Substitutions in a minibinder against an MpsC domain protein

A tyrosine stood among small and nonpolar residues on the strands of the binding site, with glutamates nearby and an arginine on an adjoining loop. The target was the Na+-translocating membrane potential-generating system MpsC domain-containing protein from Planctomycetia, possibly a single domain of it.

Target sequence: MSEKGKNSEGAFQYLVGVLEEAVQEGADSVGLEREGGDLMVVQYSKRSGLAQGPVPKELEQALVDEIIHRAGLAHTSRGEIQIDLAGRDYRVIVDERDDWGESAFNLLLKKSTKRRK

Starting binder, 74 residues: MRIELEVNVDDIQEAFRAVRGALRELEPLRNPPFRIDFSPDPDSEQEVLGYRLRLRPAPDDPDTLIVTIERIPQ

In silico complex, binder last:
Amino acid sequence: MSEKGKNSEGAFQYLVGVLEEAVQEGADSVGLEREGGDLMVVQYSKRSGLAQGPVPKELEQALVDEIIHRAGLAHTSRGEIQIDLAGRDYRVIVDERDDWGESAFNLLLKKSTKRRK
Amino acid sequence: MRIELEVNVDDIQEAFRAVRGALRELEPLRNPPFRIDFSPDPDSEQEVLGYRLRLRPAPDDPDTLIVTIERIPQ
């Protein structure tokens, strides 16, 4: 079992965990935002922001690659990920931006009430 | 040290980033978790990362908050 395989699998599991926590907290969106050489996780609600800390350095690139791949961002800056979060299907609308040559994202959480599976 | 800035609450993400940017200029090596609530109450205060944040609406613009950031004395 290679460490590269563990990092890719771990990156997706990390993303799911971040998004499930945001759903549980009632957030509207999650930002993955560049600051100080880190990719910071931020939950946003109607009137508040919660900075939760940086993505672990060993997962950062794999997480970026996974989001780009799953959201179909190879030739566009906006895409979607269909994903089950805490037992409910979500459309995660992904907007990518470039911060000094590094990817950053806004992940808007929208419940999916149609086309389950 | 004291910083004052204006933020627009119509864009909470931009408002949060502006305040976080100001805090980072004051303490560039700290990344602990923190929360900022942009629902101001007169005379309300929040403590963020050892700093006192005061938020109040601008006198002539209800969508603009004036944010004051001061280091809490130890």
């Amino acid at each position: 079992m290679s460490e590269k395989g563990k990092n890719s699998e771990g990156a997706f599991q990390y993303l799911v965990g971040v998004l499930e926590e945001a759903v549980q907290e009632g957030a509207d969106s999650v930002g993955l935002e560049r600051e100080g050489g880190d990719l910071m996780v931020v939950q946003y609600s109607k009137r508040s922001g919660l900075a939760q800390g940086p993505v672990p350095k060993e997962l950062e690139q794999a997480l970026v690659d996974e989001i780009i791949h799953r959201a179909g961002l190879a030739h566009t800056s906006r895409g979607e990920i269909q994903i089950d979060l805490a037992g409910r299907d979500y459309r995660v609308i992904v907007d990518e931006r470039d911060d000094w040559g590094e990817s950053a994202f806004n992940l808007l959480l929208k419940k999916s009430t149609k086309r389950r599976k | 040290m004291r910083i004052e800035l204006e933020v627009n609450v119509d864009d909470i993400q931009e408002a949060f980033r502006a305040v976080r940017g100001a805090l980072r200029e004051l303490e560039p090596l700290r990344n602990p978790p923190f929360r900022i609530d942009f629902s101001p109450d007169p005379d309300s205060e929040q403590e963020v990362l050892g700093y006192r944040l005061r938020l109040r609406p601008a006198p002539d613009d209800p969508d603009t908050l004036i944010v004051t950031i001061e280091r809490i004395p130890q």

All structures and binding effects described here were computed, and however reasonable they look, none was measured. Every substitution was made in the binder, and each mutant was built on the running best and compared with it.

1. R17V and R24S in the first helix, with R35L in the second strand, were predicted to be harmless. V17 gave up the salt bridge to target E33, but also removed a positive charge near target R97, and binder Q13 picked up a hydrogen bond to E33. S24 hydrogen-bonded to target E35, and L35 lay against target L50 as the arginine had. Losses and gains may have cancelled. The starting design remained the running best.

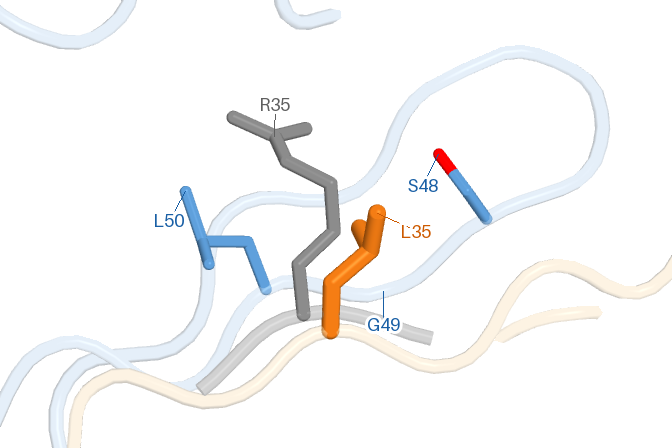
R35L beside target S48, G49 and L50, with the old side chain gray, the new one orange and target residues blue. Throughout, dashed lines are the polar contacts of just the one model drawn; only those that persist from model to model count as bonds in the text.

2. With F38Q, in the loop after the second strand, computed binding went down sharply. F38 had rested against target R47 and shared a backbone hydrogen bond with it. The mutant could not be placed reliably on the target, so its contacts were unknown. A flexible, polar amide was probably a poor replacement for a flat ring against the arginine.

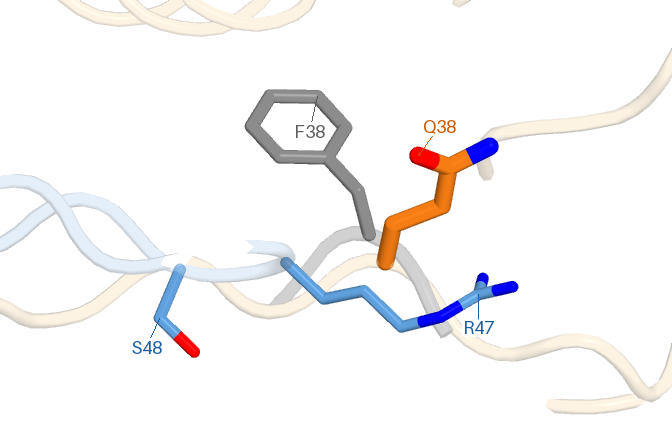
F38Q with target R47 and S48.

3. F38Y was computed to be unfavorable. Tyrosine kept both the backbone hydrogen bond and the packing with target R47, so the contacts did not explain the decline. Its milder penalty than glutamine's suggested that the ring mattered, and that the added hydroxyl carried some cost.

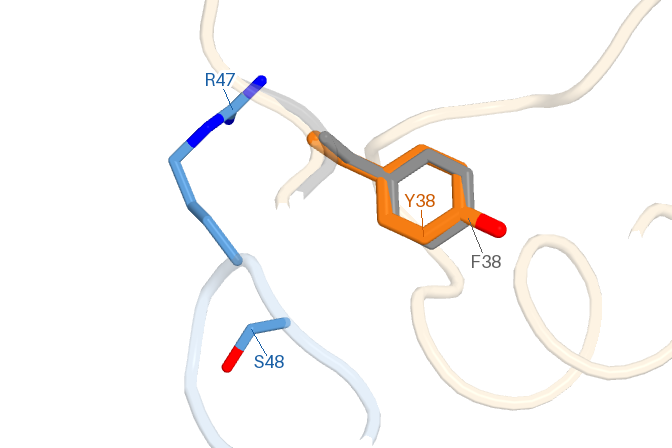
F38Y with target R47 and S48.

4. F16D and R24K in the first helix, with R35I in the strand, made the binder far less likely to bind, by the model. No dependable complex emerged. F16 had covered target V42, Y44, G49 and A51, a largely nonpolar patch where a short, charged aspartate would be costly to bury. That made F16D the leading suspect, though it was not tested alone.

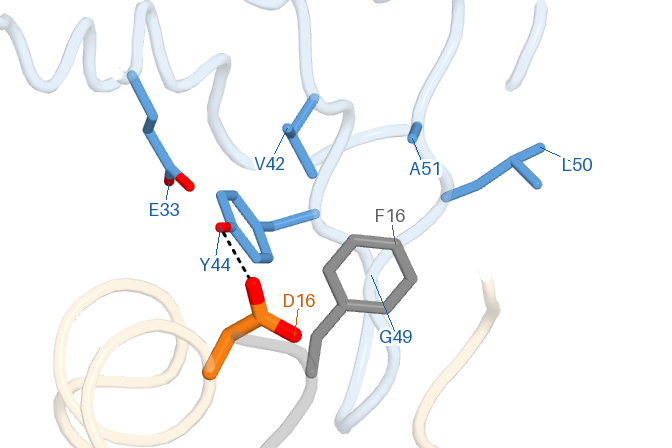
F16D with target E33, V42, Y44, G49, L50 and A51.

5. The helix pair Q13L and R17I was predicted to be harmful. L13 touched target Y44 and N106 but could not make glutamine's hydrogen bonds to target S29 and N106. I17 lay against target E33 without a salt bridge. Since mutant 1 had tolerated the loss of that bridge, the missing amide at position 13 seemed the likelier cause.

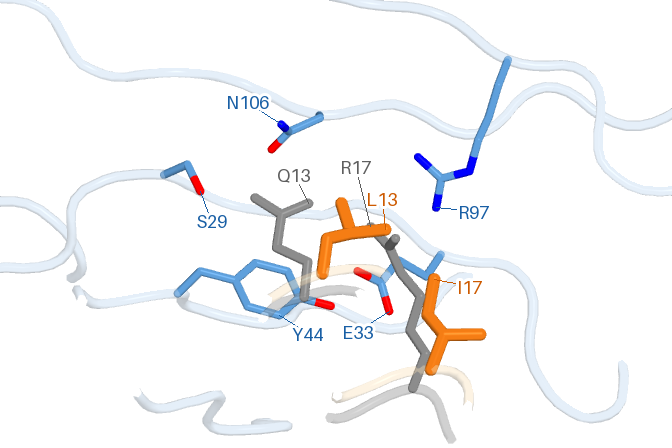
Q13L and R17I with target S29, E33, Y44, R97 and N106.

6. Computed binding fell steeply with R20I in the helix, N31S in the following loop and I36T in the strand. R20 had formed salt bridges with target E33 and E35, whereas I20 settled against target V42 and A51. S31 lost asparagine's contacts with target D38 and M40, and T36 kept the backbone hydrogen bond to target G49. Removing the glutamates' partner was a plausible cause, but the three effects could not be separated.

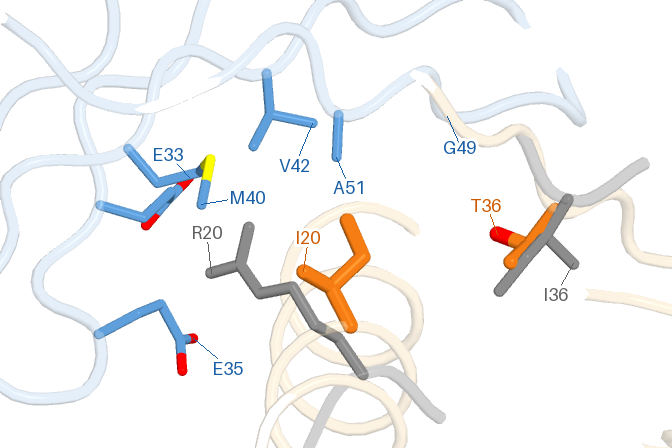
R20I and I36T with target E33, E35, M40, V42, G49 and A51.

7. R30L, in the loop between the helix and the second strand, was predicted to be helpful. Neither arginine nor leucine held a steady contact with the target. Nearby, binder N31 let go of target D38 and M40, while binder P32 came to rest on target M40, A51 and Q52. The benefit was therefore probably indirect, perhaps through the loop's shape. This mutant became the running best.

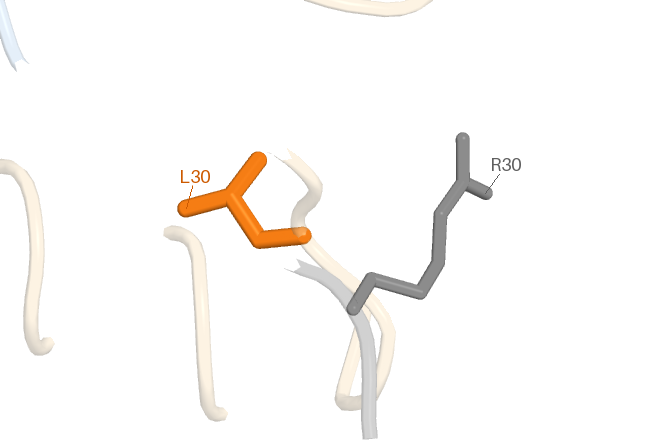
R30L, with no target residue near enough to be drawn.

8. F16W in the helix and P33I in the loop were computed to be strongly unfavorable. W16 covered the same patch as phenylalanine and also reached target L50, while I33, like the proline, only grazed the target. Binder P32 lost its packing and instead made a backbone hydrogen bond to target G53. The larger ring may have crowded the interface, or the loop may have needed the rigidity of P33.

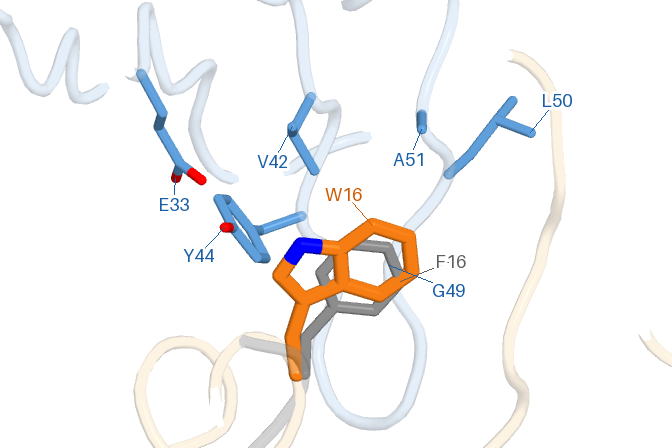
F16W with target E33, V42, Y44, G49, L50 and A51.

9. By the model, the mutant with P32V in the loop and I36N in the strand was much less likely to bind. P32 had lain across target M40, A51, Q52 and G53, but valine merely brushed A51. N36 retained the backbone hydrogen bond to target G49. Asparagine is polar and favors strands less than isoleucine does, so it may have destabilized the binder's strand, though its share of the effect was not isolated.

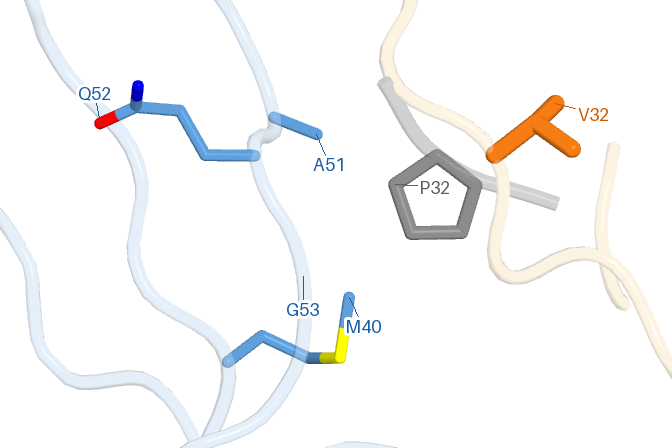
P32V with target M40, A51, Q52 and G53.

10. F34K in the second strand and P40A in the loop beyond it were predicted to be very harmful. K34 kept the backbone hydrogen bond to target A51 but lost the ring's packing there, and A40 hardly reached target R47, which the proline had rested on. Binder R17 and R20 both lost their salt bridges to target E33, with R17 turning to target D99. Weaker packing at both ends of the strand may have let the helix shift.

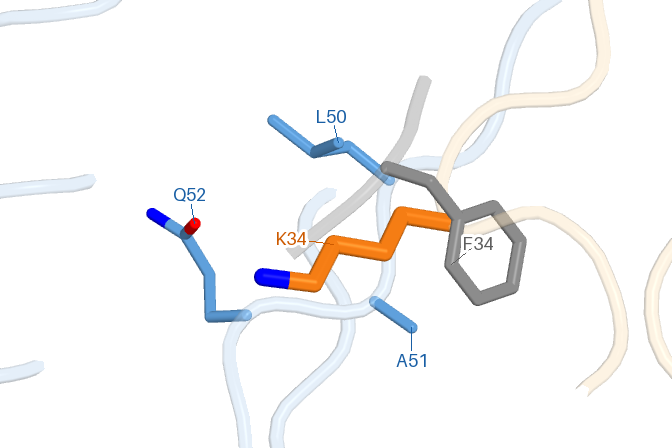
F34K with target L50, A51 and Q52.

11. With I12Y and Q13T, near the start of the helix, computed binding went down. I12 had touched target Y44 and R47, and the bulkier tyrosine kept only R47. T13 still met Y44 but made no hydrogen bond to target S29 or N106, presumably being too short. As in mutant 5, losing those bonds accompanied a decline, though again alongside another substitution.

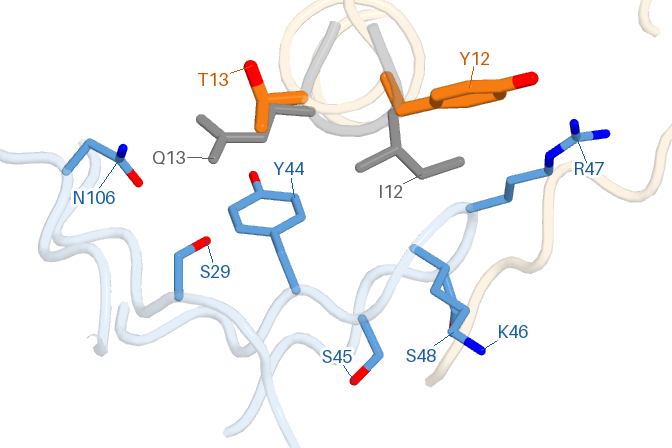
I12Y and Q13T with target S29, Y44, R47, N106 and neighboring residues.

12. F34E in the strand, combined with F38Y in the loop, was computed to be highly unfavorable. Both kept their main-chain pairing, with target A51 and R47 respectively, but both lost their packing. Binder R20 also parted from target E33. F38Y alone had cost less on the starting design, which pointed to an added penalty from F34E. With mutant 10, this suggested that position 34 was poorly suited to either charge.

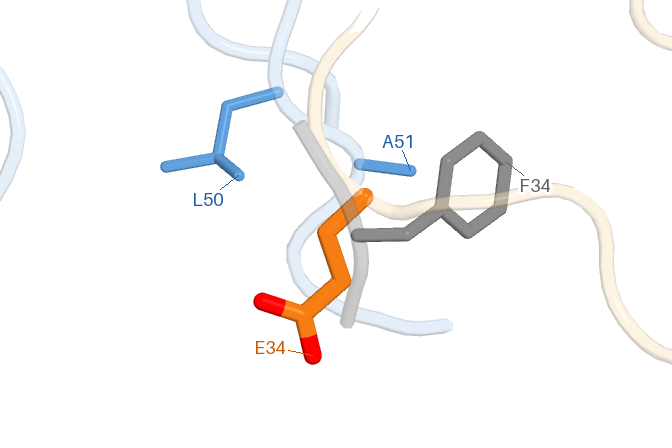
F34E with target L50 and A51.

13. Computed binding went up with A18S in the helix and I36V in the strand. Position 18 had no lasting target contact before or after, and V36 preserved the backbone hydrogen bond to target G49. Binder F16 gained contact with target L50, and binder R20 a hydrogen bond to target Y44. Valine, still nonpolar and well suited to a strand, may have allowed a closer fit, but the credit belonged to the pair. Both were carried into the running best.

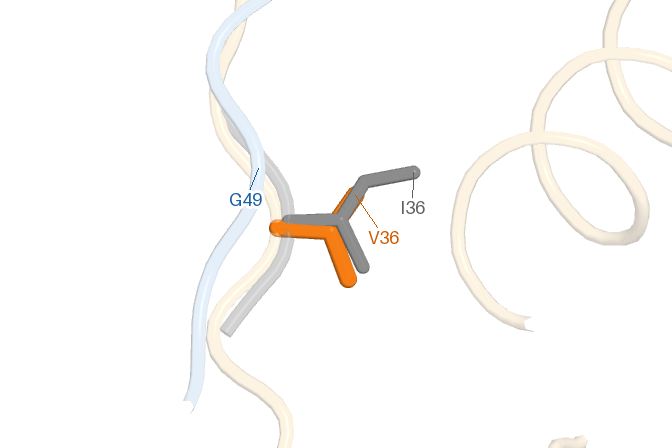
I36V with target G49.

14. Q46P, in the third strand, left the binder less likely to bind, by the model. Neither residue engaged the target, and the only change at the interface was the loss of binder R20's hydrogen bond to target Y44. Proline lacks the backbone NH used in strand pairing, so it may have disturbed the binder's own fold.

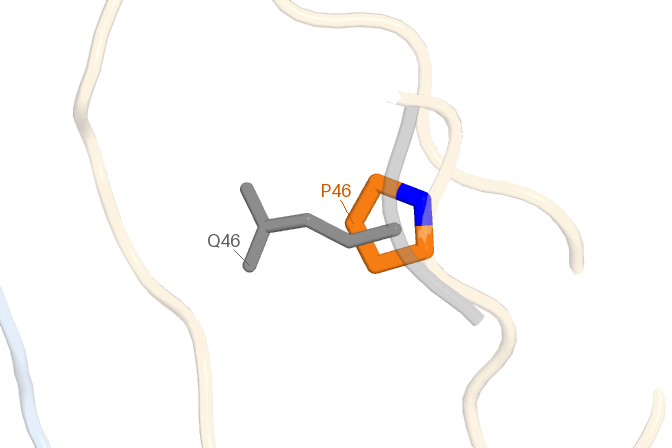
Q46P, with no target residue within drawing range.

15. R24H in the helix and P32R in the loop were predicted to be harmful. R24 had formed a salt bridge with target E35, which the shorter, mostly neutral histidine scarcely touched. R32 gave up proline's packing on target M40, Q52 and G53. Either loss could have contributed, although mutant 1 had shown that arginine at position 24 was not always needed.

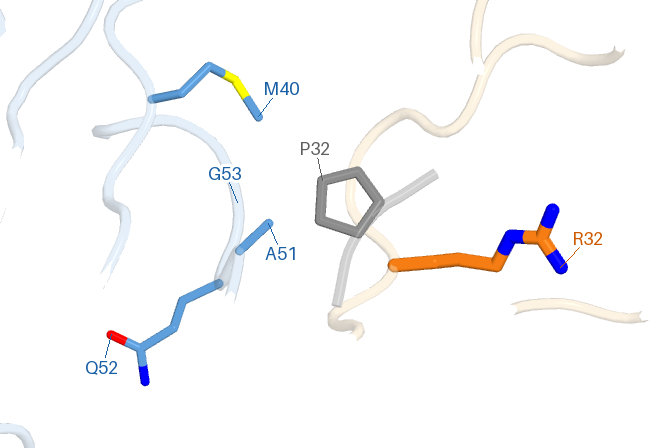
P32R with target M40, A51, Q52 and G53.

16. Three helix substitutions, I12K, Q13G and R24N, sent computed binding far down. K12 left target R47 and S48 for a salt bridge with target D28 and contacts with target Y44 and S45. G13 lost the hydrogen bonds to target S29 and N106, and N24 reduced the salt bridge with target E35 to a hydrogen bond. The new contacts evidently did not compensate, and glycine may also have loosened the helix.

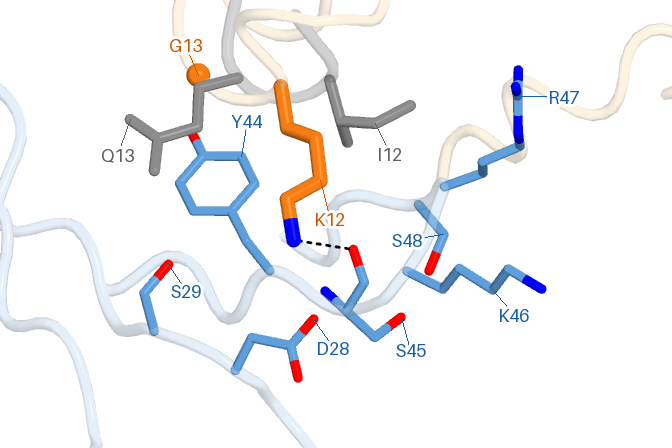
I12K and Q13G with target D28, S29, Y44, S45, R47 and S48.

17. The loop substitutions D10A, P28A and N31R were computed to be favorable. None of these positions made a steady target contact before or after. Binder R24 lost its packing on target E35 and nothing was gained, so the contacts offered no explanation. A more positive charge facing the target's acidic residues, or altered loop flexibility, might have been responsible. All three joined the running best.

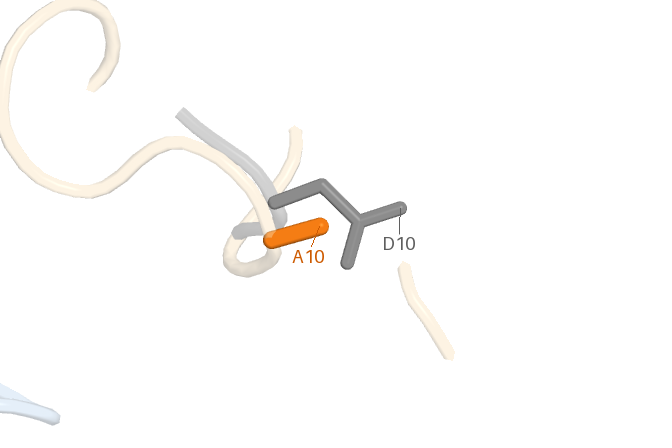
D10A, with no target residue close enough to show.

18. P32K, in the loop before the second strand, was predicted to be harmless. Lysine abandoned proline's contacts with target M40, Q52 and G53, but binder L30 now met target E35 and binder R31 formed a salt bridge with target D38. The loop apparently had another way to sit, so P32 was dispensable in this background. That cast some suspicion on I36N and R24H in mutants 9 and 15, which lacked R31. The running best was unchanged.

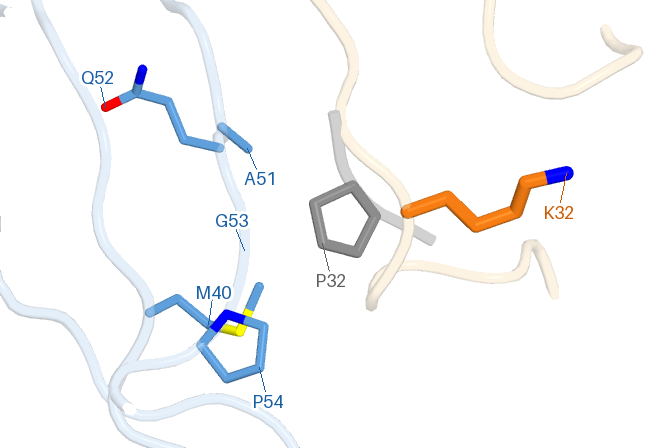
P32K with target M40, A51, Q52, G53 and P54.

19. R17Y in the helix and P40Y in the loop after the second strand were predicted to be severely harmful. R17 had paired with target E33, and P40 had lightly touched target R47. The mutant gave no trustworthy arrangement from which to read contacts. Since valine had been tolerated at position 17, the bulk of either tyrosine or the loss of the proline seemed a likelier cause than the missing salt bridge.

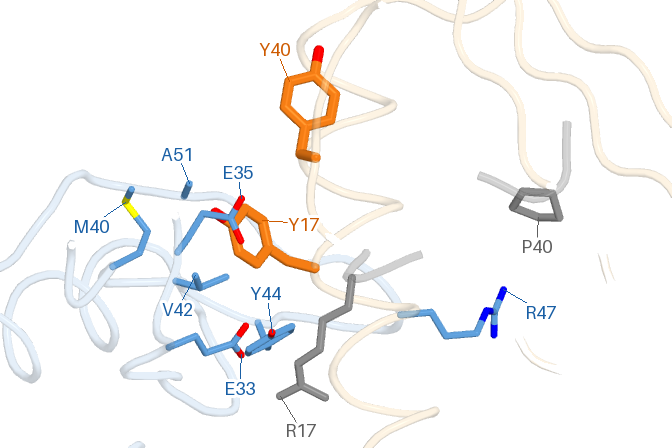
R17Y and P40Y with target E33, E35, M40, V42, Y44, R47 and A51.

The best design overall was mutant 17, carrying D10A, A18S, P28A, R30L, N31R and I36V. Its interface was modelled with confidence, and its predicted binding was far better than that of the starting design.

Final sequence: MRIELEVNVADIQEAFRSVRGALRELEALLRPPFRVDFSPDPDSEQEVLGYRLRLRPAPDDPDTLIVTIERIPQ

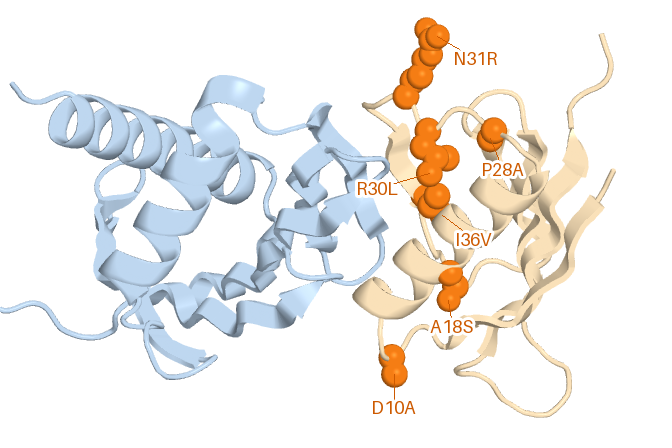
The whole final complex, with the target pale blue, the binder pale orange and the side chains that differ from the start shown as orange spheres.

The predictions favored a binder that paired its backbone with target R47, G49 and A51 through positions 38, 36 and 34. Phenylalanine was preferred at 38, against target R47, on the direct evidence of single substitutions. The other preferences rested mostly on combined changes: phenylalanine at 34 against target A51, a nonpolar, strand-forming residue such as valine at 36, and proline at 40.

On the helix, the predictions favored F16 over target V42, Y44, G49, L50 and A51, a compact nonpolar I12 by target Y44 and R47, the amide of Q13 for target S29 and N106, and the positive charge of R20 for target E33 and E35. Positions 17, 24, 32 and 35 each accepted a replacement in at least one setting.

The predictions disfavored charge at 16 or 34, polar residues at 36 or 38, larger rings at 12 or 16, and proline in the third strand at 46. Of the retained substitutions, only I36V lay at a position in steady contact with the target in the final design. The favored approach was thus to preserve the central contacts and vary the residues around them.